A proline lay near the middle of the binding site on this target, a phage protein from Pseudomonadota, where a strand and a neighboring helix formed a largely nonpolar patch with charged edges.

Target sequence: MASRLIISIDPGLTGAIAALVDGAPGPVIDMPLQTVGESQEVDARAIALFIRASRDMNPGAAVSGVIERVRAMPPKRGPDGKEERKAGPQSSFNFGDHYGKAKAVFELLGVPYLRAEPASWKRWFGLTNQGKDAARLLAIQRFPSAADQLTRKKDNGRADALLIGLYGDSQLRGGA

Starting minibinder, 64 residues: MSLEEFIKELSKKFGEEDVKEALKEFKEYLKKQGVKYTDSPESKRRVLWYLMIAVYIHLDRKNR

Predicted structure:
Amino acid sequence: MASRLIISIDPGLTGAIAALVDGAPGPVIDMPLQTVGESQEVDARAIALFIRASRDMNPGAAVSGVIERVRAMPPKRGPDGKEERKAGPQSSFNFGDHYGKAKAVFELLGVPYLRAEPASWKRWFGLTNQGKDAARLLAIQRFPSAADQLTRKKDNGRADALLIGLYGDSQLRGGA
Amino acid sequence: MSLEEFIKELSKKFGEEDVKEALKEFKEYLKKQGVKYTDSPESKRRVLWYLMIAVYIHLDRKNR
């Protein structure tokens, strides 16, 4: 049987991209960015090249994508009952733009992909209502060969991308 | 496959000069991503895979 190559994306400027082959980690990198004027944006061409390189490293593999679904979050209330600040309209718009770019790469390259609901993959790993440190610590345990890339709080995007990819691989195999 | 053999293959595919330029930045690229080398076959393969990614991205950005 052909190997399964999963390209997994945690979207956004602080996100990441990972590759997994038959559930084992290949590369994981921070979201590639490009400078446009004075701002940073997701570098969609670099995402496409990550995928191209991963296919070249795994000739004949069946390729699928997994991307975490992005949704607008409702305001959340603090312990004093006051509404906590939420992302502003420009920040929410930019996040949607980054998410759209990542999906478009899969679509243009003809890579079939899943959108992983955050609640679903977190529940699958037993991470419901747990902080970002819990996911990162689990990823260290599950992916020892990538653990050195996951040691800092800022590496949460890398950890999420790996877990999202493993979740997506399980969902694709579960249809048998 | 050794790193040297892999670099020769990349040079045939992408051009020797361009691959040499990408390699100048490759060690810093791995450091930025937090990748550490071990002697396991998995680690060796992952490093080569990172190199191919770095070459593809480097050449694309050079040509923009």

All structures and effects on binding described here were computed, not measured.

The binder's third helix ran across that proline, P27, and along the target helix spanning R45 to M57. The end of its second helix and the following loop met target D148, Q149 and R158. Each trial made substitutions in the working design, the best so far, and was compared with it.

## Trial 1: K36L, E42R, D60S

Together, K36L, E42R and D60S were predicted to impair binding severely. On the third helix, S60 replaced a salt bridge to target R45 with a hydrogen bond and lost contact with target L49, while R42 gave up a hydrogen bond to target S145. In the loop, L36 still touched target D148. Losing the acidic side chains plausibly hurt, although their effects could not be separated.

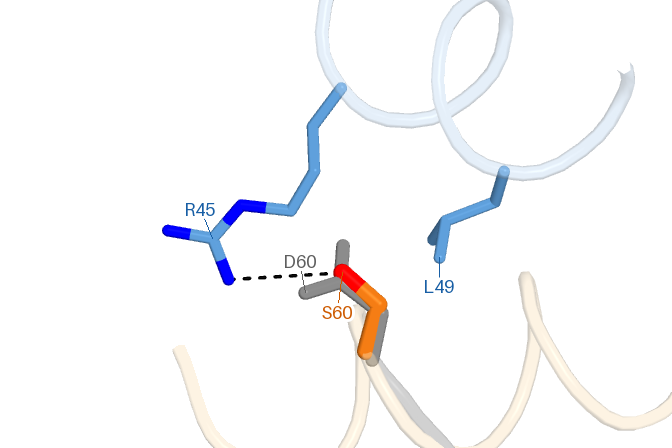
D60S beside target R45 and L49, with the old side chain gray, the new one orange and target residues blue. In every panel, a dashed line is a polar contact in that particular model; the text follows the consensus of the predictions, so the two can differ.

## Trial 2: R45K, Y50L, I57Y

With R45K, Y50L and I57Y in its third helix, the binder was predicted to bind better. Where I57 had only grazed target A46 and L49, the longer Y57 rested against both and hydrogen-bonded to the A46 backbone. L50 kept only the contact with target P27, and K45 lost hydrogen bonds to target M57 and N58. The new tyrosine's reach may have outweighed those losses. All three substitutions entered the working design.

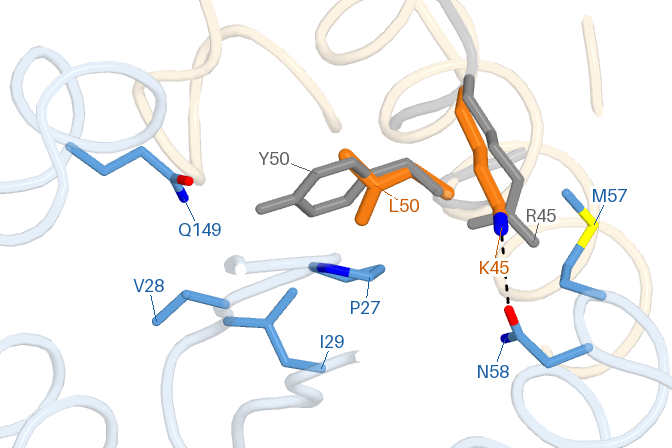
Y50L and R45K with target P27, V28, I29, M57, N58 and Q149.

## Trial 3: G34Q, W49F

G34Q with W49F was predicted to destabilize the complex. Binder W49 had filled a mostly nonpolar pocket beside target P27. Phenylalanine, smaller and lacking the ring NH, lost target L5, V21 and the hydrogen bond to S54. That may have cost more than loop residue Q34 gained by hydrogen-bonding to target R152 and R158.

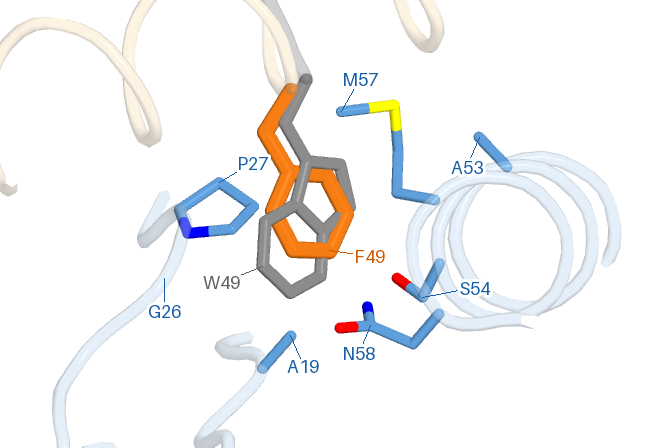
W49F among target A19, G26, P27, S54 and M57.

## Trial 4: Y29M, R46K

Y29M and R46K were predicted to boost binding. K46 kept a hydrogen bond to the target's S145 backbone and gained contact with P27, but lost arginine's bonds to target G26 and Q149. Second-helix M29 made no lasting contact, though nearby binder Q33 now touched target D30 and formed a side-chain hydrogen bond to R158. The benefit may therefore have been partly indirect. Both substitutions were carried forward.

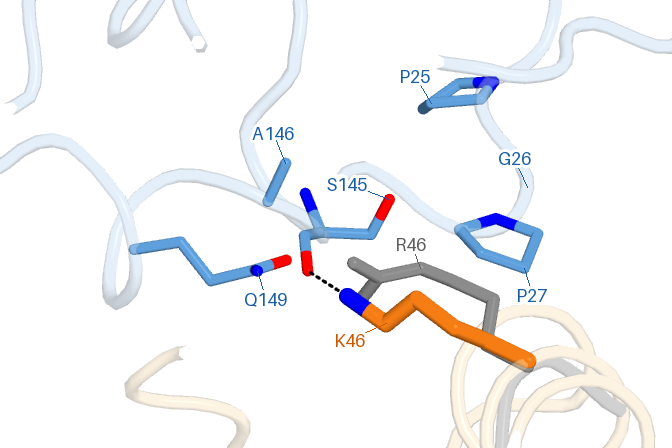
R46K with target G26, P27, S145, A146 and Q149.

## Trial 5: W49Q, D60W

A variant carrying W49Q and D60W was predicted to bind far more weakly. Polar Q49 reached only target P27 and M57, leaving much of the pocket unfilled. W60 lay against target R45 and L49 but could not form aspartate's salt bridge. Either mismatch in chemistry could have contributed.

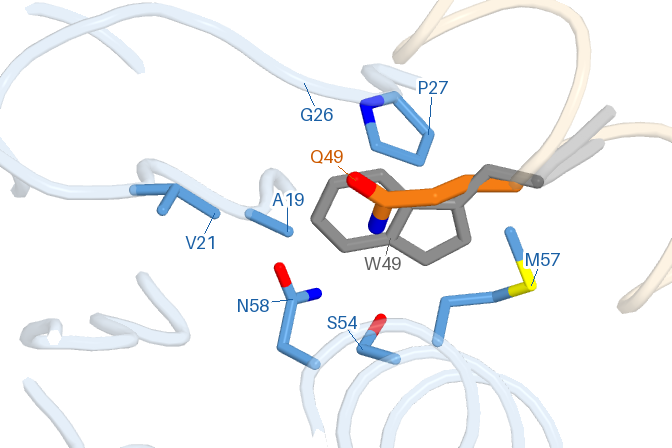
W49Q among target A19, V21, P27, S54 and M57.

## Trial 6: Y56Q, Y57D

Y56Q and Y57D were predicted to diminish binding sharply. Q56 preserved a hydrogen bond to target D56 but lost the ring's packing against L49, R52 and A53. Binder D57 scarcely reached target A46 and L49. This face of the target helix seemed to need nonpolar cover, which neither replacement supplied.

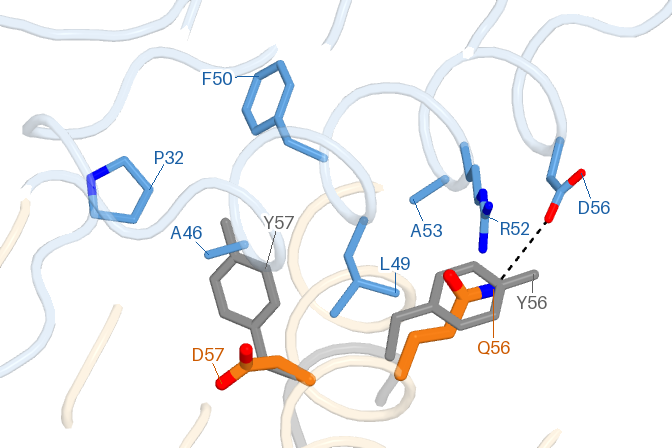
Y56Q and Y57D with target A46, L49, R52, A53 and D56.

## Trial 7: G34Q, K36N

The loop substitutions G34Q and K36N left predicted binding essentially unchanged and were not kept. Binder Q34 added hydrogen bonds to target R152 and R158, and N36 exchanged packing against target D148 for a hydrogen bond. Such bonds may gain little at an interface's edge, where water competes for the same groups.

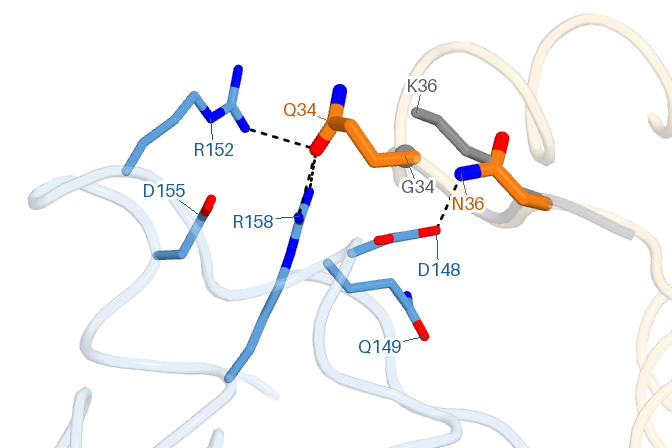
G34Q and K36N with target D148, Q149, R152 and R158.

## Trial 8: Q33N, G34R, Y57V

With Q33N, G34R and Y57V, the binder was predicted to bind about as well as before, so the working design stood. R34 gained several contacts, including a salt bridge to target D155, but sat near the like charges of R152 and R158. N33 retained most of glutamine's contacts. V57 lost tyrosine's hydrogen bond yet still covered target A46 and L49, suggesting that packing mattered more there, unless gains elsewhere masked a loss.

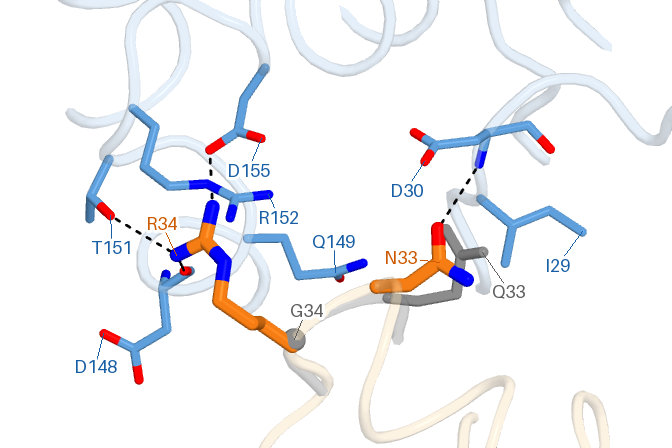
Q33N and G34R with target I29, D30, Q149, R152 and D155.

## Trial 9: Q33Y, G34Q

No appreciable change was predicted for Q33Y with G34Q, and neither was adopted. Y33 lay against target I29, D30 and R158, and binder Q34 hydrogen-bonded to R158. Meanwhile, binder K32, V35 and K36 lost contacts, so the region apparently traded one set of interactions for another.

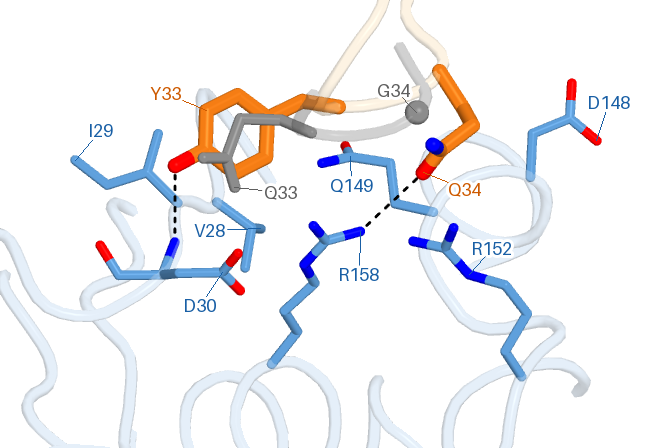
Q33Y and G34Q with target I29, D30, D148, Q149 and R158.

## Trial 10: W49F, Y57K

Combining W49F and Y57K was predicted to destabilize the complex greatly. F49 touched only target P27 and M57, while K57 lost target A46 and barely reached L49. Loosening two separate stretches of the third helix probably explained the size of the drop.

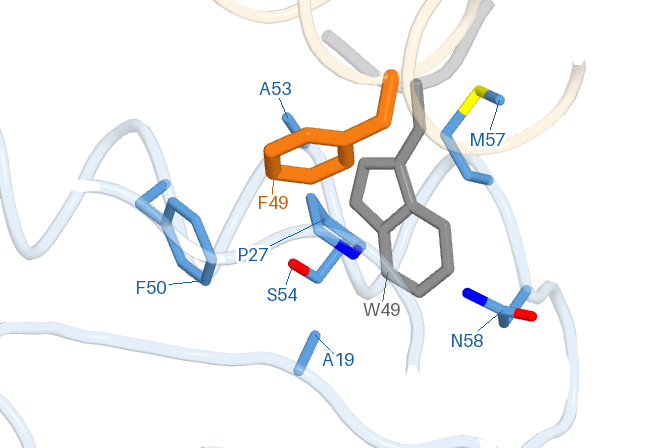
W49F with target A19, P27, S54 and M57.

## Trial 11: F6I, Q33K, L48F

F6I, Q33K and L48F gave a design predicted to bind much worse. On the first helix, I6 lost contact with target M57, although F48 now reached it from the third. K33 lost glutamine's interactions with target D30 and its side-chain bond to R158, a poor partner for another positive charge. No single cause was isolated.

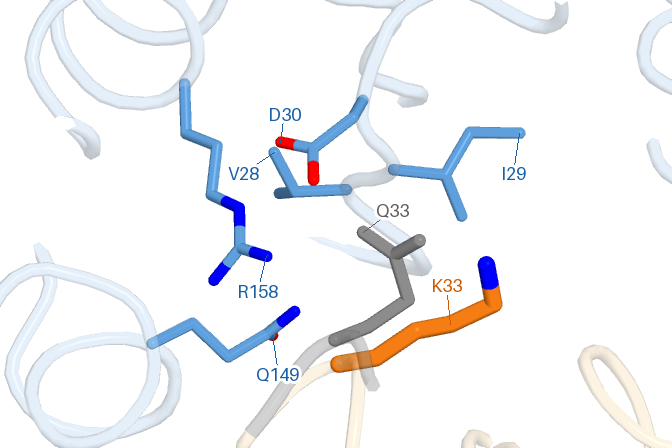
Q33K with target I29, D30, Q149 and R158.

## Trial 12: F6L, R64T

F6L plus R64T was predicted to impair binding. Like isoleucine, L6 failed to hold target M57. At the binder's C-terminus, the short T64 lost a salt bridge to target D43 and a hydrogen bond to target Q34. Both replacements may simply have lacked reach.

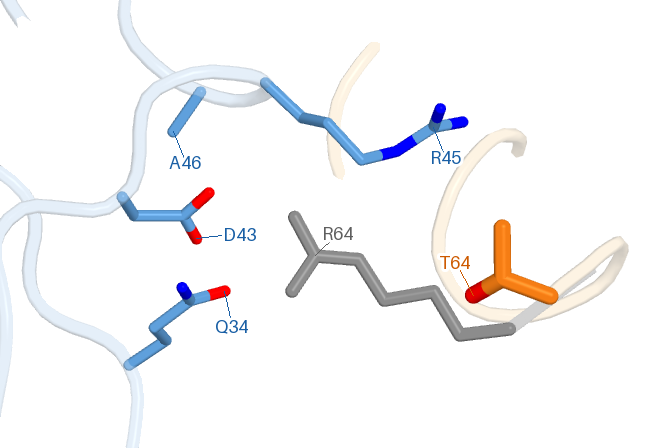
R64T with target Q34, D43, R45 and A46.

## Trial 13: K46L, W49M

Much weaker binding was predicted for K46L with W49M. L46 touched target P27 and Q149, but its side chain could not hydrogen-bond to S145. M49 lay toward target F50 and A53, away from the strand residues L5, A19 and V21. Binder K32, Q33 and V35 also lost contacts, hinting at a disturbance beyond the substituted positions.

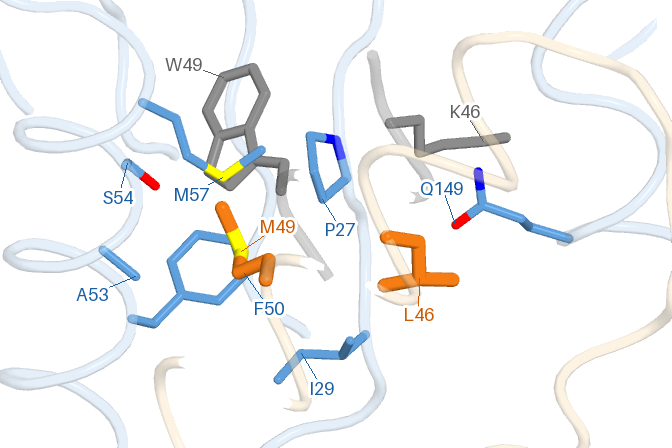
W49M and K46L with target P27, F50, A53, S54, M57 and Q149.

## Trial 14: F6H, R64K

The variant with F6H and R64K was predicted to bind worse. H6 let go of target M57, and K64 engaged neither target Q34 nor D43. Keeping the positive charge did not preserve those contacts, perhaps because lysine lacks arginine's broad hydrogen-bonding group.

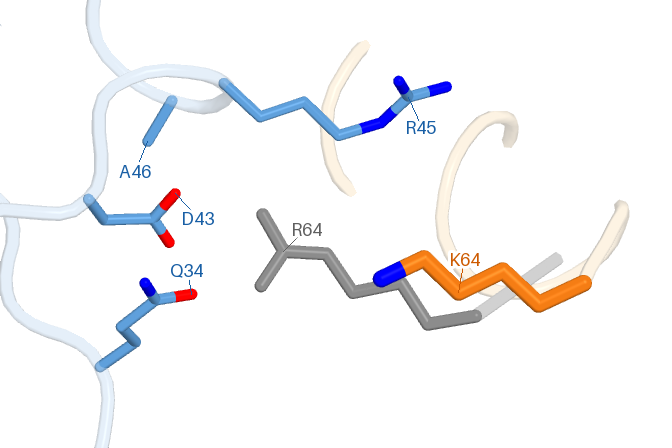
R64K with target Q34, D43, R45 and A46.

## Trial 15: Q33A, V35S, Y57K

Q33A, V35S and Y57K were predicted to diminish binding. A33 kept its backbone hydrogen bonds to target Q149 and R158, which needed no side chain, but lost I29 and D30. S35 only brushed target Q149, and K57 again left target A46 uncovered. Reduced packing was the likely common thread.

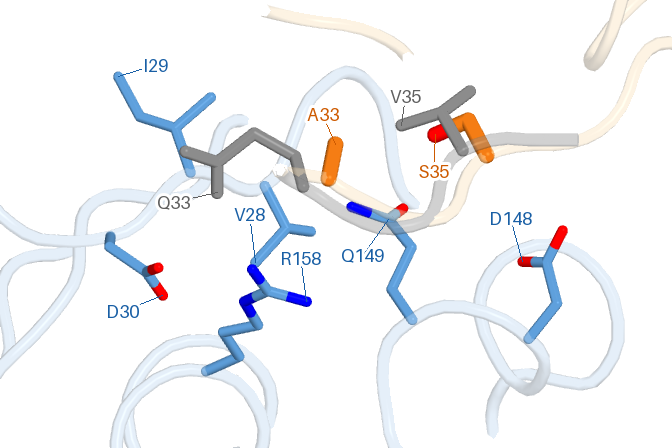
Q33A and V35S with target I29, D30, D148, Q149 and R158.

## Trial 16: Q33Y, W49M

Q33Y with W49M was predicted to leave binding about the same and was not retained. Y33 maintained contact with target I29 and D30. This time M49 reached target V21 as well as P27, S54 and M57, suggesting that a flexible nonpolar chain could sometimes stand in for tryptophan. Binder R64 lost its bonds to target Q34 and D43, so the contacts did not fully explain the even result.

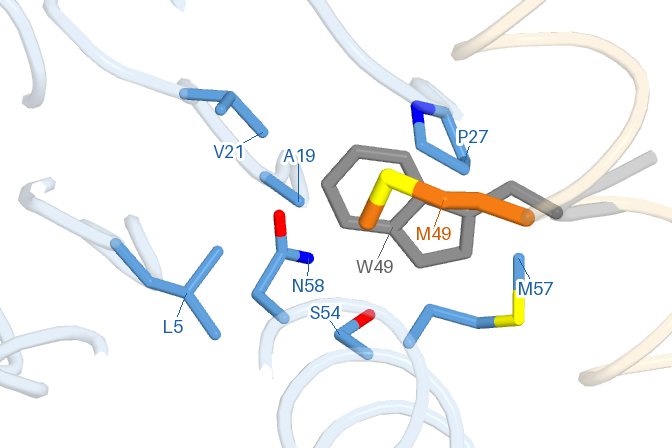
W49M among target L5, A19, V21, P27, S54 and M57.

## What the predictions favored

The best design came from trial 4. It carried Y29M, R45K, R46K, Y50L and I57Y, had a confidently modelled interface, and was predicted to bind more tightly than the starting design.

Final sequence: MSLEEFIKELSKKFGEEDVKEALKEFKEMLKKQGVKYTDSPESKKKVLWLLMIAVYYHLDRKNR

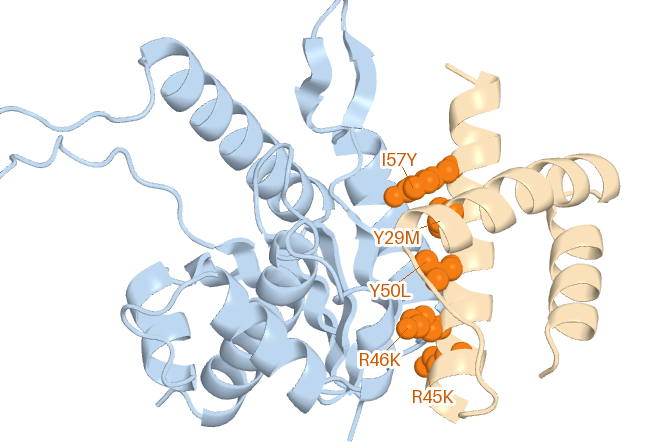
The final complex, with the target pale blue, the binder pale orange and side chains that differ from the start as orange spheres.

Because substitutions always came in groups, preferences at single positions remained inferences. The predictions favored a third helix with a large nonpolar residue at binder position 49, filling the pocket beside target P27. Tryptophan reached most of that pocket, methionine was tolerated in one of two settings, and every variant with phenylalanine or glutamine fared worse. Binder L50, M52 and I53 extended this surface, while Y56 and a tyrosine or valine at 57 covered the target helix. Designs with a charge at 57 were consistently disfavored.

Around that core, the predictions favored a hydrogen-bond donor such as lysine at binder position 46, aspartate at 60 facing target R45, phenylalanine at 6 against target M57 and, less certainly, arginine at 64. Position 33 accepted glutamine, asparagine or tyrosine, whereas variants with lysine or alanine there did worse. Extra polar contacts from the binder's loop brought no predicted gain, and giving up nonpolar packing or the salt bridge to target R45 was generally best avoided.